# Exploring a nanobody's interface with a Sphaerochaeta putative redox protein

The target is a putative redox protein, regulator of disulfide bond formation, from Sphaerochaeta.

Target sequence, possibly a single domain: MLEIDARGLSCPQPVIETKKVLDRKIEKVTVLVDNQAAYENVTRYAKAAKYEVAAEKDGDSWSLVLTKA

Starting nanobody, numbered sequentially rather than by an antibody scheme: DVQLVESGGGLVQPGGSLRLSCAASGRTSSAKLIGWFRQAPGKEREFVVAITWSGRIHDAVSLEGRFTISRDNAKNTVYLQINSLRPEDTAVYYCASSPITADDDIDLLGLMSYWGQGTLVTVSS

Here is the predicted structure of the unmutated complex.
């Protein structure tokens, strides 16, 4: 299982870290983010890369499960 | 968001030992993977050893177990113990970290996001 802990990372770092993983065509990856902008930008990037996004909010954080479509 | 500072490099004789330190500061909770890399003059940077936040160790088989990584979480510091030093171990040693963790041995060089400035180890008779 692969996880990206992008909480506390400034824009655009959460997307940069996500791109590293999705470029390897990993089937499933979890990305942790802690702000609305990171949530939106990672989601947009993942969908453009043909990944399905399942998001769960926990307090001020999101857990984004990205699954290759 | 993570700063890494290496120390401990220097001049040593063949057969000797050296311990390198990598002090992490900033958002250290995002340093889920920390590793050591080295680059000899005229050669490409190569992977040496890495440790995950969970304690899993990845090491380069070609180095014959002479390189040992350890971690002191209270000091946010990772160490590289180098034993039985050989002239071919002469290189700049870099500490690097990533917020990405993985269970298998993938290209760890490509996952690194933050790099130290390096510390020089010279092995000569």
């Amino acid at each position: 299982m692969l996880e990206i802990d992008a909480r506390g990372l400034s824009c655009p770092q959460p997307v940069i870290e996500t791109k590293k993983v999705l470029d390897r065509k990993i089937e499933k990856v979890t990305v942790l983010v802690d702000n609305q902008a990171a949530y939106e930008n990672v989601t947009r990037y993942a969908k453009a890369a043909k990944y399905e996004v399942a998001a769960e909010k926990d307090g001020d954080s999101w857990s984004l499960v990205l699954t290759k479509a | 968001d993570v700063q890494l500072v290496e120390s401990g490099g220097g001049l040593v004789q063949p057969g000797g030992s050296l311990r390198l330190s990598c002090a992490a500061s900033g958002r250290t909770s995002s340093a889920k993977l920390i590793g050591w890399f080295r680059q000899a003059p005229g050669k490409e940077r190569e992977f040496v050893v890495a440790i995950t936040w969970s304690g899993r160790i990845h090491d380069a088989v070609s180095l014959e177990g002479r390189f040992t990584i350890s971690r002191d979480n209270a000091k946010n510091t990772v160490y590289l113990q180098i034993n039985s030093l050989r002239p071919e171990d002469t290189a700049v040693y870099y500490c690097a970290s990533s917020p990405i963790t993985a269970d298998d041995d993938i290209d760890l060089l490509g996952l690194m996001s933050y790099w130290g400035q390096g510390t020089l180890v010279t092995v000569s008779s």

All structures and binding effects described here are computed, and none has been measured.

## The CDR3 loop

What happens with P99H/M112D, two replacements near opposite ends of the binder's CDR3?

Result: The pair is predicted to impair binding severely. In the parent sequence, Pro99 rests against target Leu9 and Glu17 and shares a backbone hydrogen bond with target Asp5, while the Met112 backbone bonds to target Lys20. The variant has no reliable bound structure. Histidine may fit poorly in proline's compact space, but either replacement could be responsible.

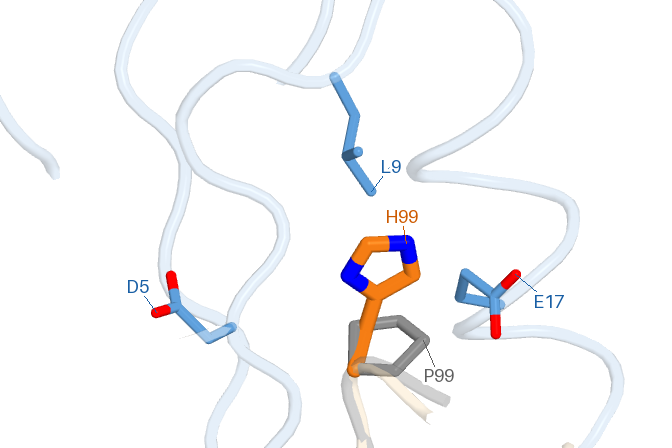
P99H is shown with target Asp5, Leu9 and Glu17, with the old side chain gray, the new one orange and target residues blue. In every panel, a dashed line is a polar contact in that particular model; the description keeps to bonds found in a majority of the models.

How does M112E, which puts glutamate at binder position 112, fare alone?

Result: It underperforms in silico. Met112 bonds to target Lys20 through its backbone, so an acid might seem able to keep that bond and add charge attraction. Yet the variant cannot be placed confidently on the target. Perhaps the hydrophobic methionine helps support the loop.

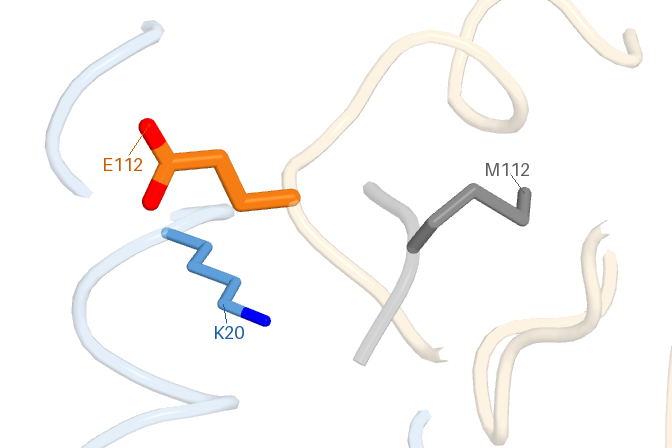
Binder replacement M112E appears beside target Lys20.

What does T101Y/D103L do in the middle of the loop?

Result: This variant comes out behind in the prediction. Binder Thr101 originally pairs backbone to backbone with target Glu3, and Asp103 hydrogen-bonds to the backbone of target Met1. A leucine side chain cannot make that bond, and tyrosine adds bulk, but with no dependable pose the cause stays open.

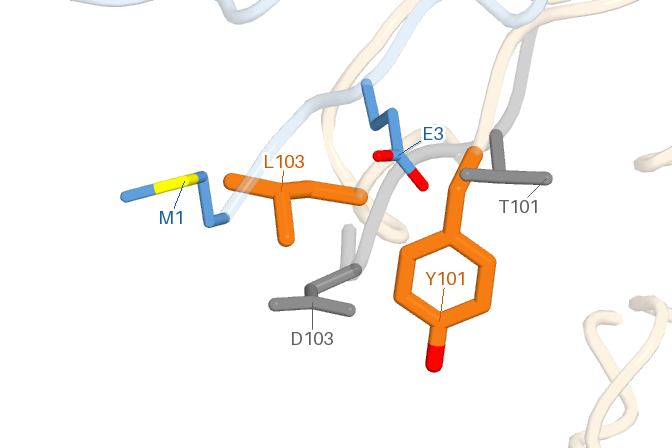
Binder replacements T101Y/D103L are drawn with target Met1 and Glu3.

What follows from L111V/S113R, which shortens one binder side chain and lengthens another?

Result: The variant is far inferior by the score. In the parent sequence, Leu111 lies against target Arg24, and Ser113 hydrogen-bonds to target Glu17 and Lys20, all helical residues. No trustworthy pose emerges afterward. Valine may lack reach, or arginine may be too large for serine's place.

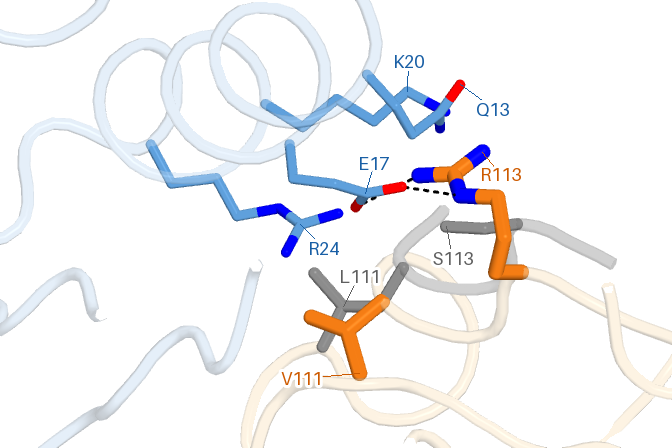
Binder replacements L111V/S113R are shown with target Gln13, Glu17, Lys20 and Arg24.

How does the binder respond to A102V/S113D?

Result: The modelled interface deteriorates. Ala102 sits against target Leu2, whereas Val102 only grazes target Leu2 and Glu3. Asp113 gains a salt bridge to target Lys20 and a hydrogen bond to target Gln13, but lies near the like charge of target Glu17. The binder shifts, and Pro99 loses its backbone bond to target Asp5. Such costs may outweigh the new salt bridge.

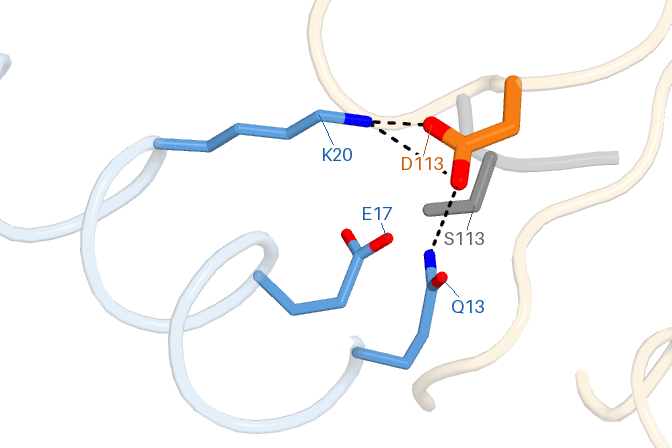
Binder replacement S113D is drawn with target Gln13, Glu17 and Lys20.

## CDR1 and the middle of CDR3

What is the effect of S30G in the binder's CDR1?

Result: Predicted binding is essentially unchanged, and the starting design remains the parent sequence. Serine and glycine both just brush target Leu9, suggesting that the hydroxyl contributes little.

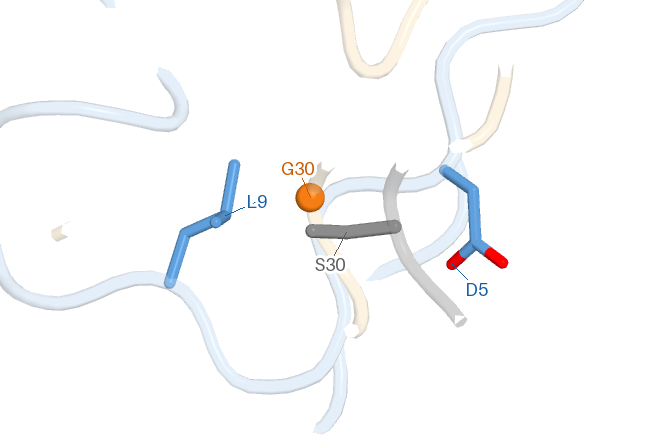
Binder replacement S30G appears with target Asp5 and Leu9.

What about S30Y/T101R, which places a large side chain in each loop?

Result: The combination is predicted to impair binding. Binder Ser30 has only a glancing contact with target Leu9, but Thr101 pairs with the backbone of target Glu3. Losing threonine, which favors an extended backbone, could disturb that pairing. The variant's pose is too uncertain to tell, and Tyr30 may share the blame.

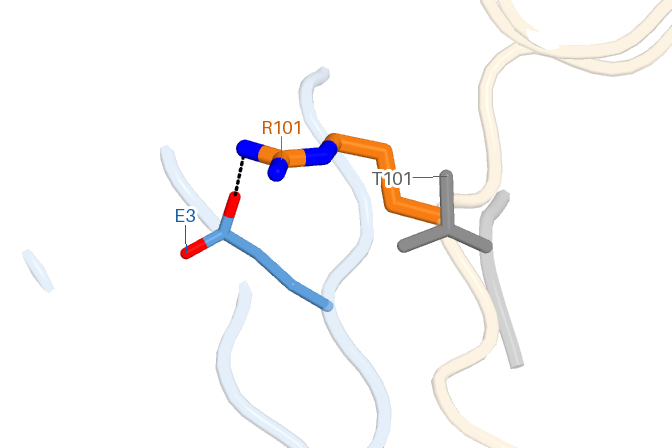
Binder replacement T101R is shown beside target Glu3.

What does I106Y, an aromatic replacement in CDR3, bring?

Result: It is predicted to improve binding and enters the parent sequence. Binder Ile106 hardly reaches target Leu2, while Tyr106 settles against both Leu2 and Ile26 of the target. The longer, broader side chain appears to cover a hydrophobic patch formed by these loop residues.

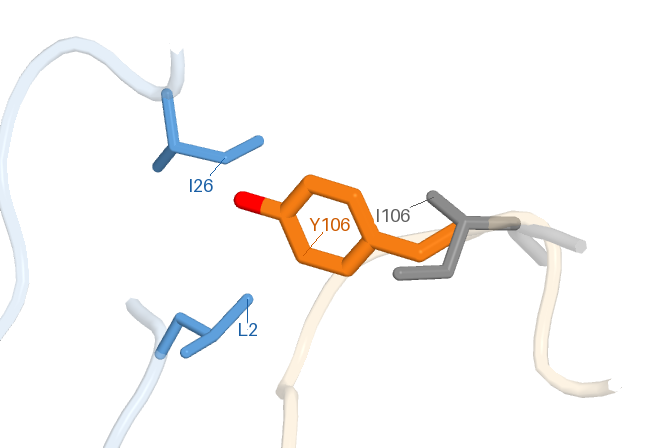
Binder replacement I106Y is drawn with target Leu2 and Ile26.

And what does S29F, an aromatic replacement in CDR1, bring?

Result: The variant comes out ahead in the prediction, and S29F is carried forward. Binder Ser29 has no lasting target contact, but Phe29 lies on target Gly8, whose lack of a side chain leaves the backbone accessible to a ring. Binder Leu111 also gains packing with target Lys20 and Val21, although Arg27 loses its packing with target Gly8 and Ile100 with target Ile4. The benefit may therefore involve both loops.

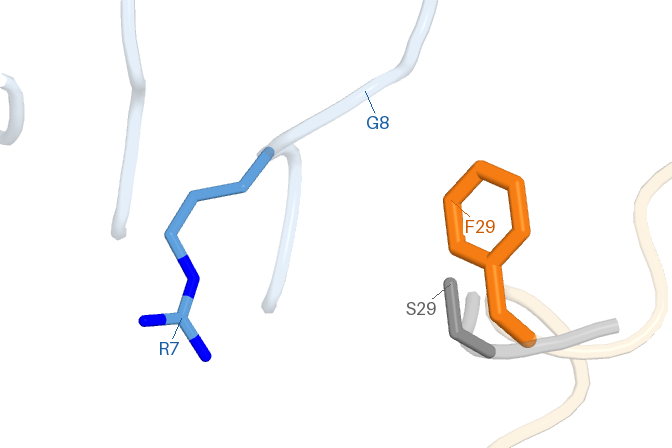
Binder replacement S29F appears with target Arg7 and Gly8.

How does D105E, which lengthens a CDR3 acid by one carbon, fare?

Result: It underperforms badly in silico. Neither acid holds a steady contact with the target, so local contacts do not explain the outcome. Elsewhere, binder Arg27 and Phe29 lose their interactions with target Gly8, and Asp103 loses a backbone bond to target Met1. An indirect effect on loop shape is possible.

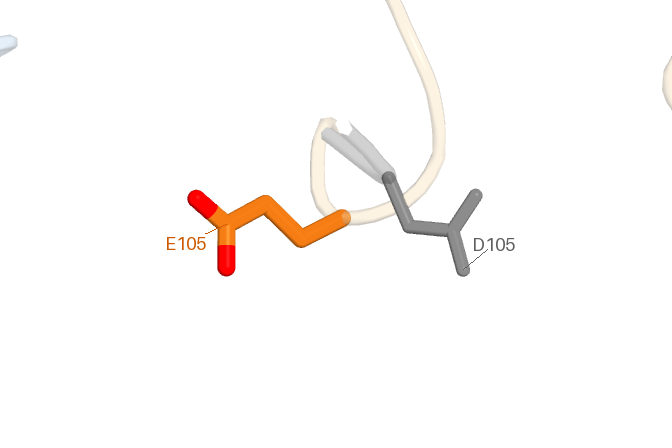
Binder replacement D105E is shown with no target residue close enough to draw.

What comes of T101L/Y114R, both in CDR3?

Result: The modelled interface deteriorates sharply. Binder Leu101 keeps the backbone bond to target Glu3, and Arg114, like the tyrosine, merely skims target Gln13. The losses appear along the target helix, where binder Leu111 stops packing against Lys20 and Val21 and binder Ser113 loses its bond to Lys20. Neither replacement can be singled out.

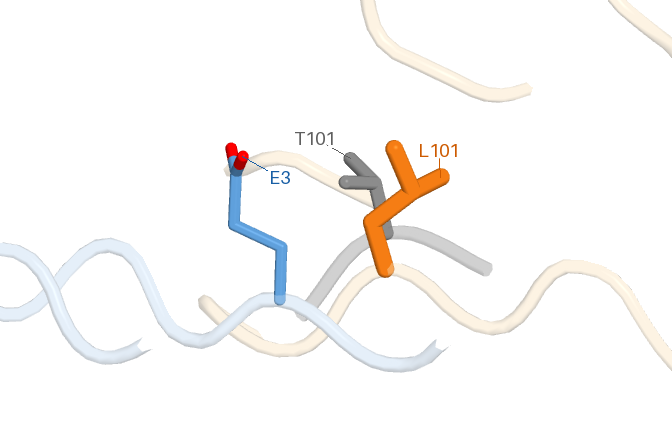
Binder replacement T101L is drawn beside target Glu3.

What happens when CDR1 carries S30G/K32R?

Result: The variant is inferior by the score. Binder Arg32 retains lysine's salt bridge to target Asp5 and adds one to target Glu3, but approaches the positive target Arg7. Gly30 remains peripheral, while Arg27 and Phe29 lose their hold on target Gly8. Because S30G alone is neutral in an earlier parent sequence, K32R is the likelier cause.

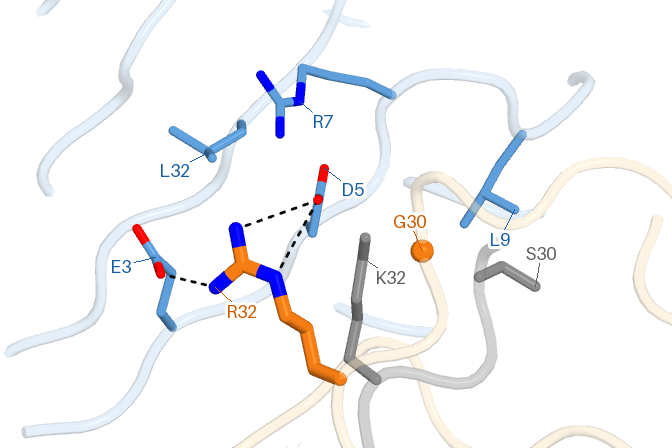
Binder replacements S30G/K32R appear with target Glu3, Asp5, Arg7, Leu9 and Leu32.

How does R27P, a proline early in CDR1, affect the design?

Result: It comes out far behind in the prediction. Binder Arg27 hydrogen-bonds to the backbone of target Gly8, whereas proline has no donor and only brushes target Gly8 and Leu9. Binder Phe29 and Leu111 also lose packing. Arginine may thus help position CDR1, though proline's restricted backbone could also contribute.

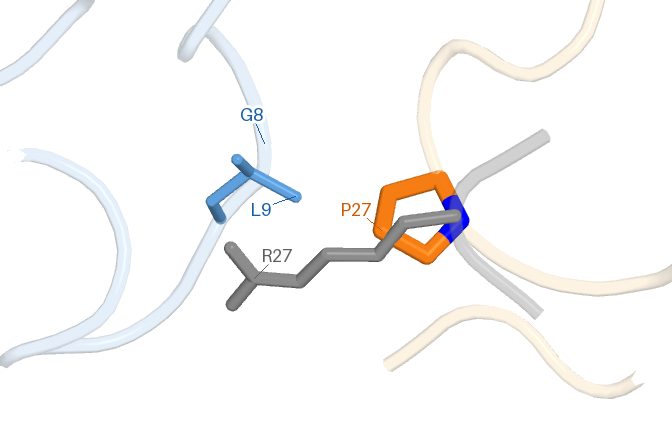
R27P is shown with target Gly8 and Leu9, with the old binder laid onto the new pose.

## Around the target's N-terminal strand and helix

What does A102N/D105E do in CDR3?

Result: The pair outperforms the parent sequence in silico, and both replacements are kept. Binder Ala102 by now only grazes target Met1 and Leu2. Asn102 hydrogen-bonds to the backbone of target Met1 and pairs its own backbone with target Glu3. Thr101 gains a bond to that glutamate too, while Asp103 loses its backbone bond to target Met1. Glu105 still has no steady contact. Since D105E alone does much worse in the same parent sequence, the gain appears to depend on Asn102, plausibly through extended pairing with the target strand.

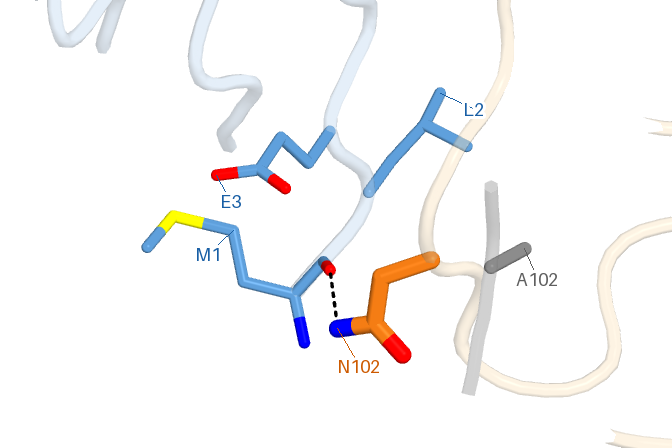
Binder replacement A102N is drawn with target Met1, Leu2 and Glu3.

What is the effect of S113E near the end of CDR3?

Result: It is predicted to impair binding greatly. Binder Ser113 bridges target Glu17 and Lys20, a role suited to a hydroxyl that both donates and accepts hydrogen bonds. The glutamate variant has no reliable pose. Every charged replacement tried here belongs to a losing variant, suggesting that these opposite target charges prefer a small, neutral partner.

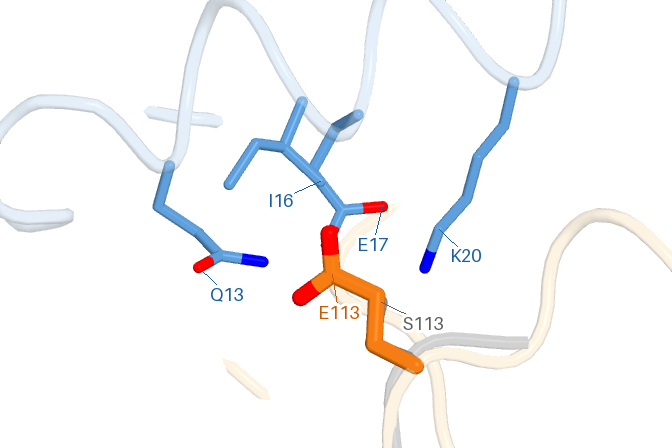
S113E is shown with target Gln13, Ile16, Glu17 and Lys20, with the variant laid onto the earlier design's pose.

How does D103R/Y106R, which makes CDR3 more positive, turn out?

Result: By the score, it is markedly inferior. Binder Arg103 leans on target Leu2, which aspartate scarcely reaches, but Arg106 gives up tyrosine's packing with target Leu2 and Ile26. Asn102 also loses its backbone bond to target Glu3. Removing the ring from the hydrophobic patch is a plausible cost, though the replacements are not tested separately.

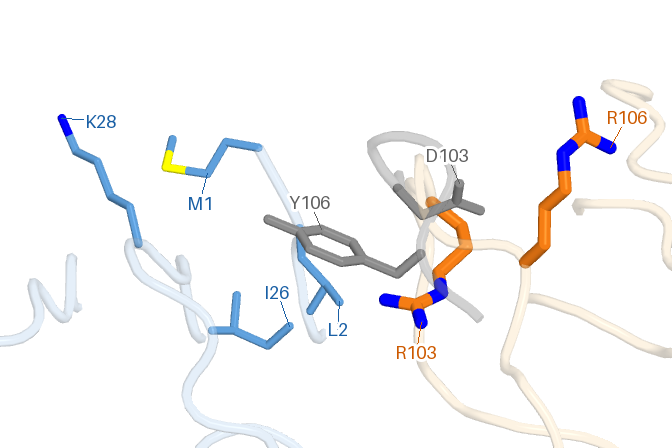
Binder replacements D103R/Y106R appear with target Met1, Leu2, Ile26 and Lys28.

What follows from F29E/T101Y, which removes a ring from CDR1 and adds one to CDR3?

Result: The variant underperforms by a wide margin in silico. Binder Phe29 covers target Gly8 and Leu9, whereas Glu29 only skirts target Asp5. Tyr101 preserves the backbone pairing with target Glu3 but lacks threonine's additional hydrogen bonds to it, and Asn102 loses its bonds to target Met1 and Glu3. Both replacements may contribute.

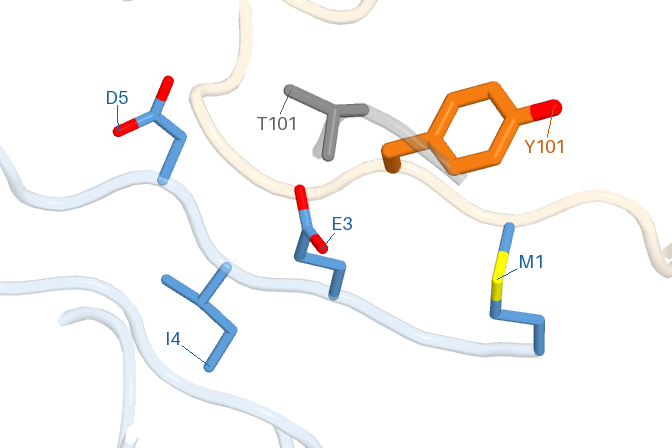
Binder replacement T101Y is drawn with target Met1, Glu3, Ile4 and Asp5.

What does K32H do in CDR1?

Result: The modelled interface deteriorates substantially. The salt bridge between binder Lys32 and target Asp5 gives way to a hydrogen bond with that residue's backbone. Phe29 also loses its packing with target Leu9, and Asp104 its contacts with target Met1. Histidine is shorter and mostly uncharged at neutral pH, so it probably cannot fill lysine's role.

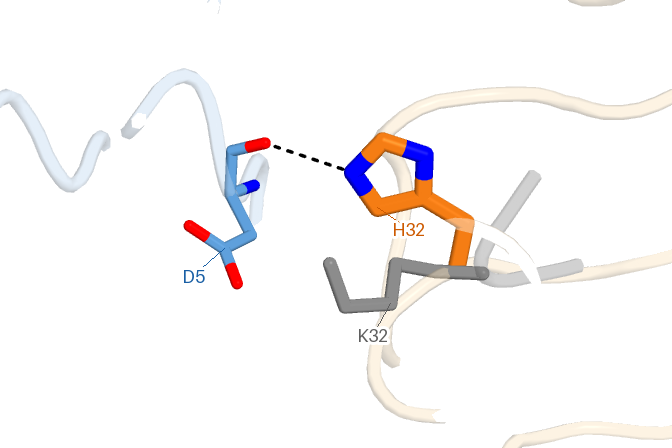
Binder replacement K32H appears beside target Asp5.

## The whole interface

The best design carries S29F/A102N/D105E/I106Y. It comes out far ahead of the starting nanobody in the prediction, and its interface is modelled with confidence.

Final sequence: DVQLVESGGGLVQPGGSLRLSCAASGRTFSAKLIGWFRQAPGKEREFVVAITWSGRIHDAVSLEGRFTISRDNAKNTVYLQINSLRPEDTAVYYCASSPITNDDEYDLLGLMSYWGQGTLVTVSS

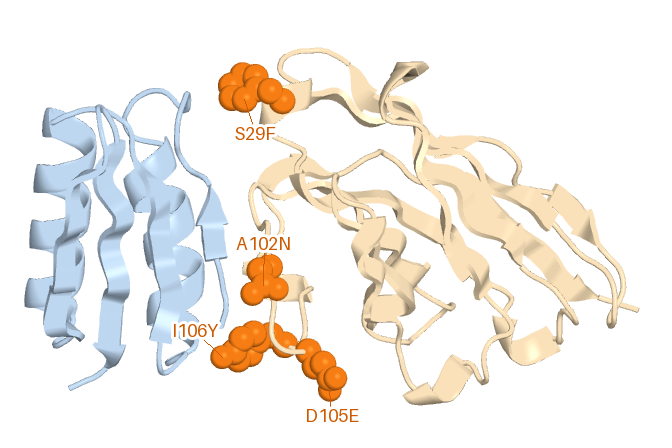
The whole final complex shows the target in pale blue and the binder in pale orange, with side chains that differ from the start as orange spheres.

What does this target want from a binder?

The predictions favor a CDR3 that pairs with the target's N-terminal strand. Binder Pro99 bonds to the backbone of target Asp5, and the compact, polar Thr101 and Asn102 pair with target Glu3. Asn102 and Asp104 also hold the backbone of target Met1.

Around that pairing, they favor hydrophobic cover: Ile100 on target Leu2, an aromatic residue at 106 over target Leu2 and Ile26, and another at 29 over target Gly8 and Leu9. Along the helix, binder Leu111 lies against target Lys20, Val21 and Arg24, and the Met112 backbone bonds to that lysine. The target's charges seem to need closely fitted partners, with lysine at binder position 32 for Asp5 and a small hydroxyl at 113 for Glu17 and Lys20.

Single replacements argue against proline at binder position 27, histidine at 32, and glutamate at 112 or 113. Paired ones caution, less directly, against bulk at 101, arginine at 32, and charge in place of either added ring. Glu105 is favored only alongside Asn102. In these predictions, an extra salt bridge is no bargain when it comes with a nearby like charge and the loss of established contacts.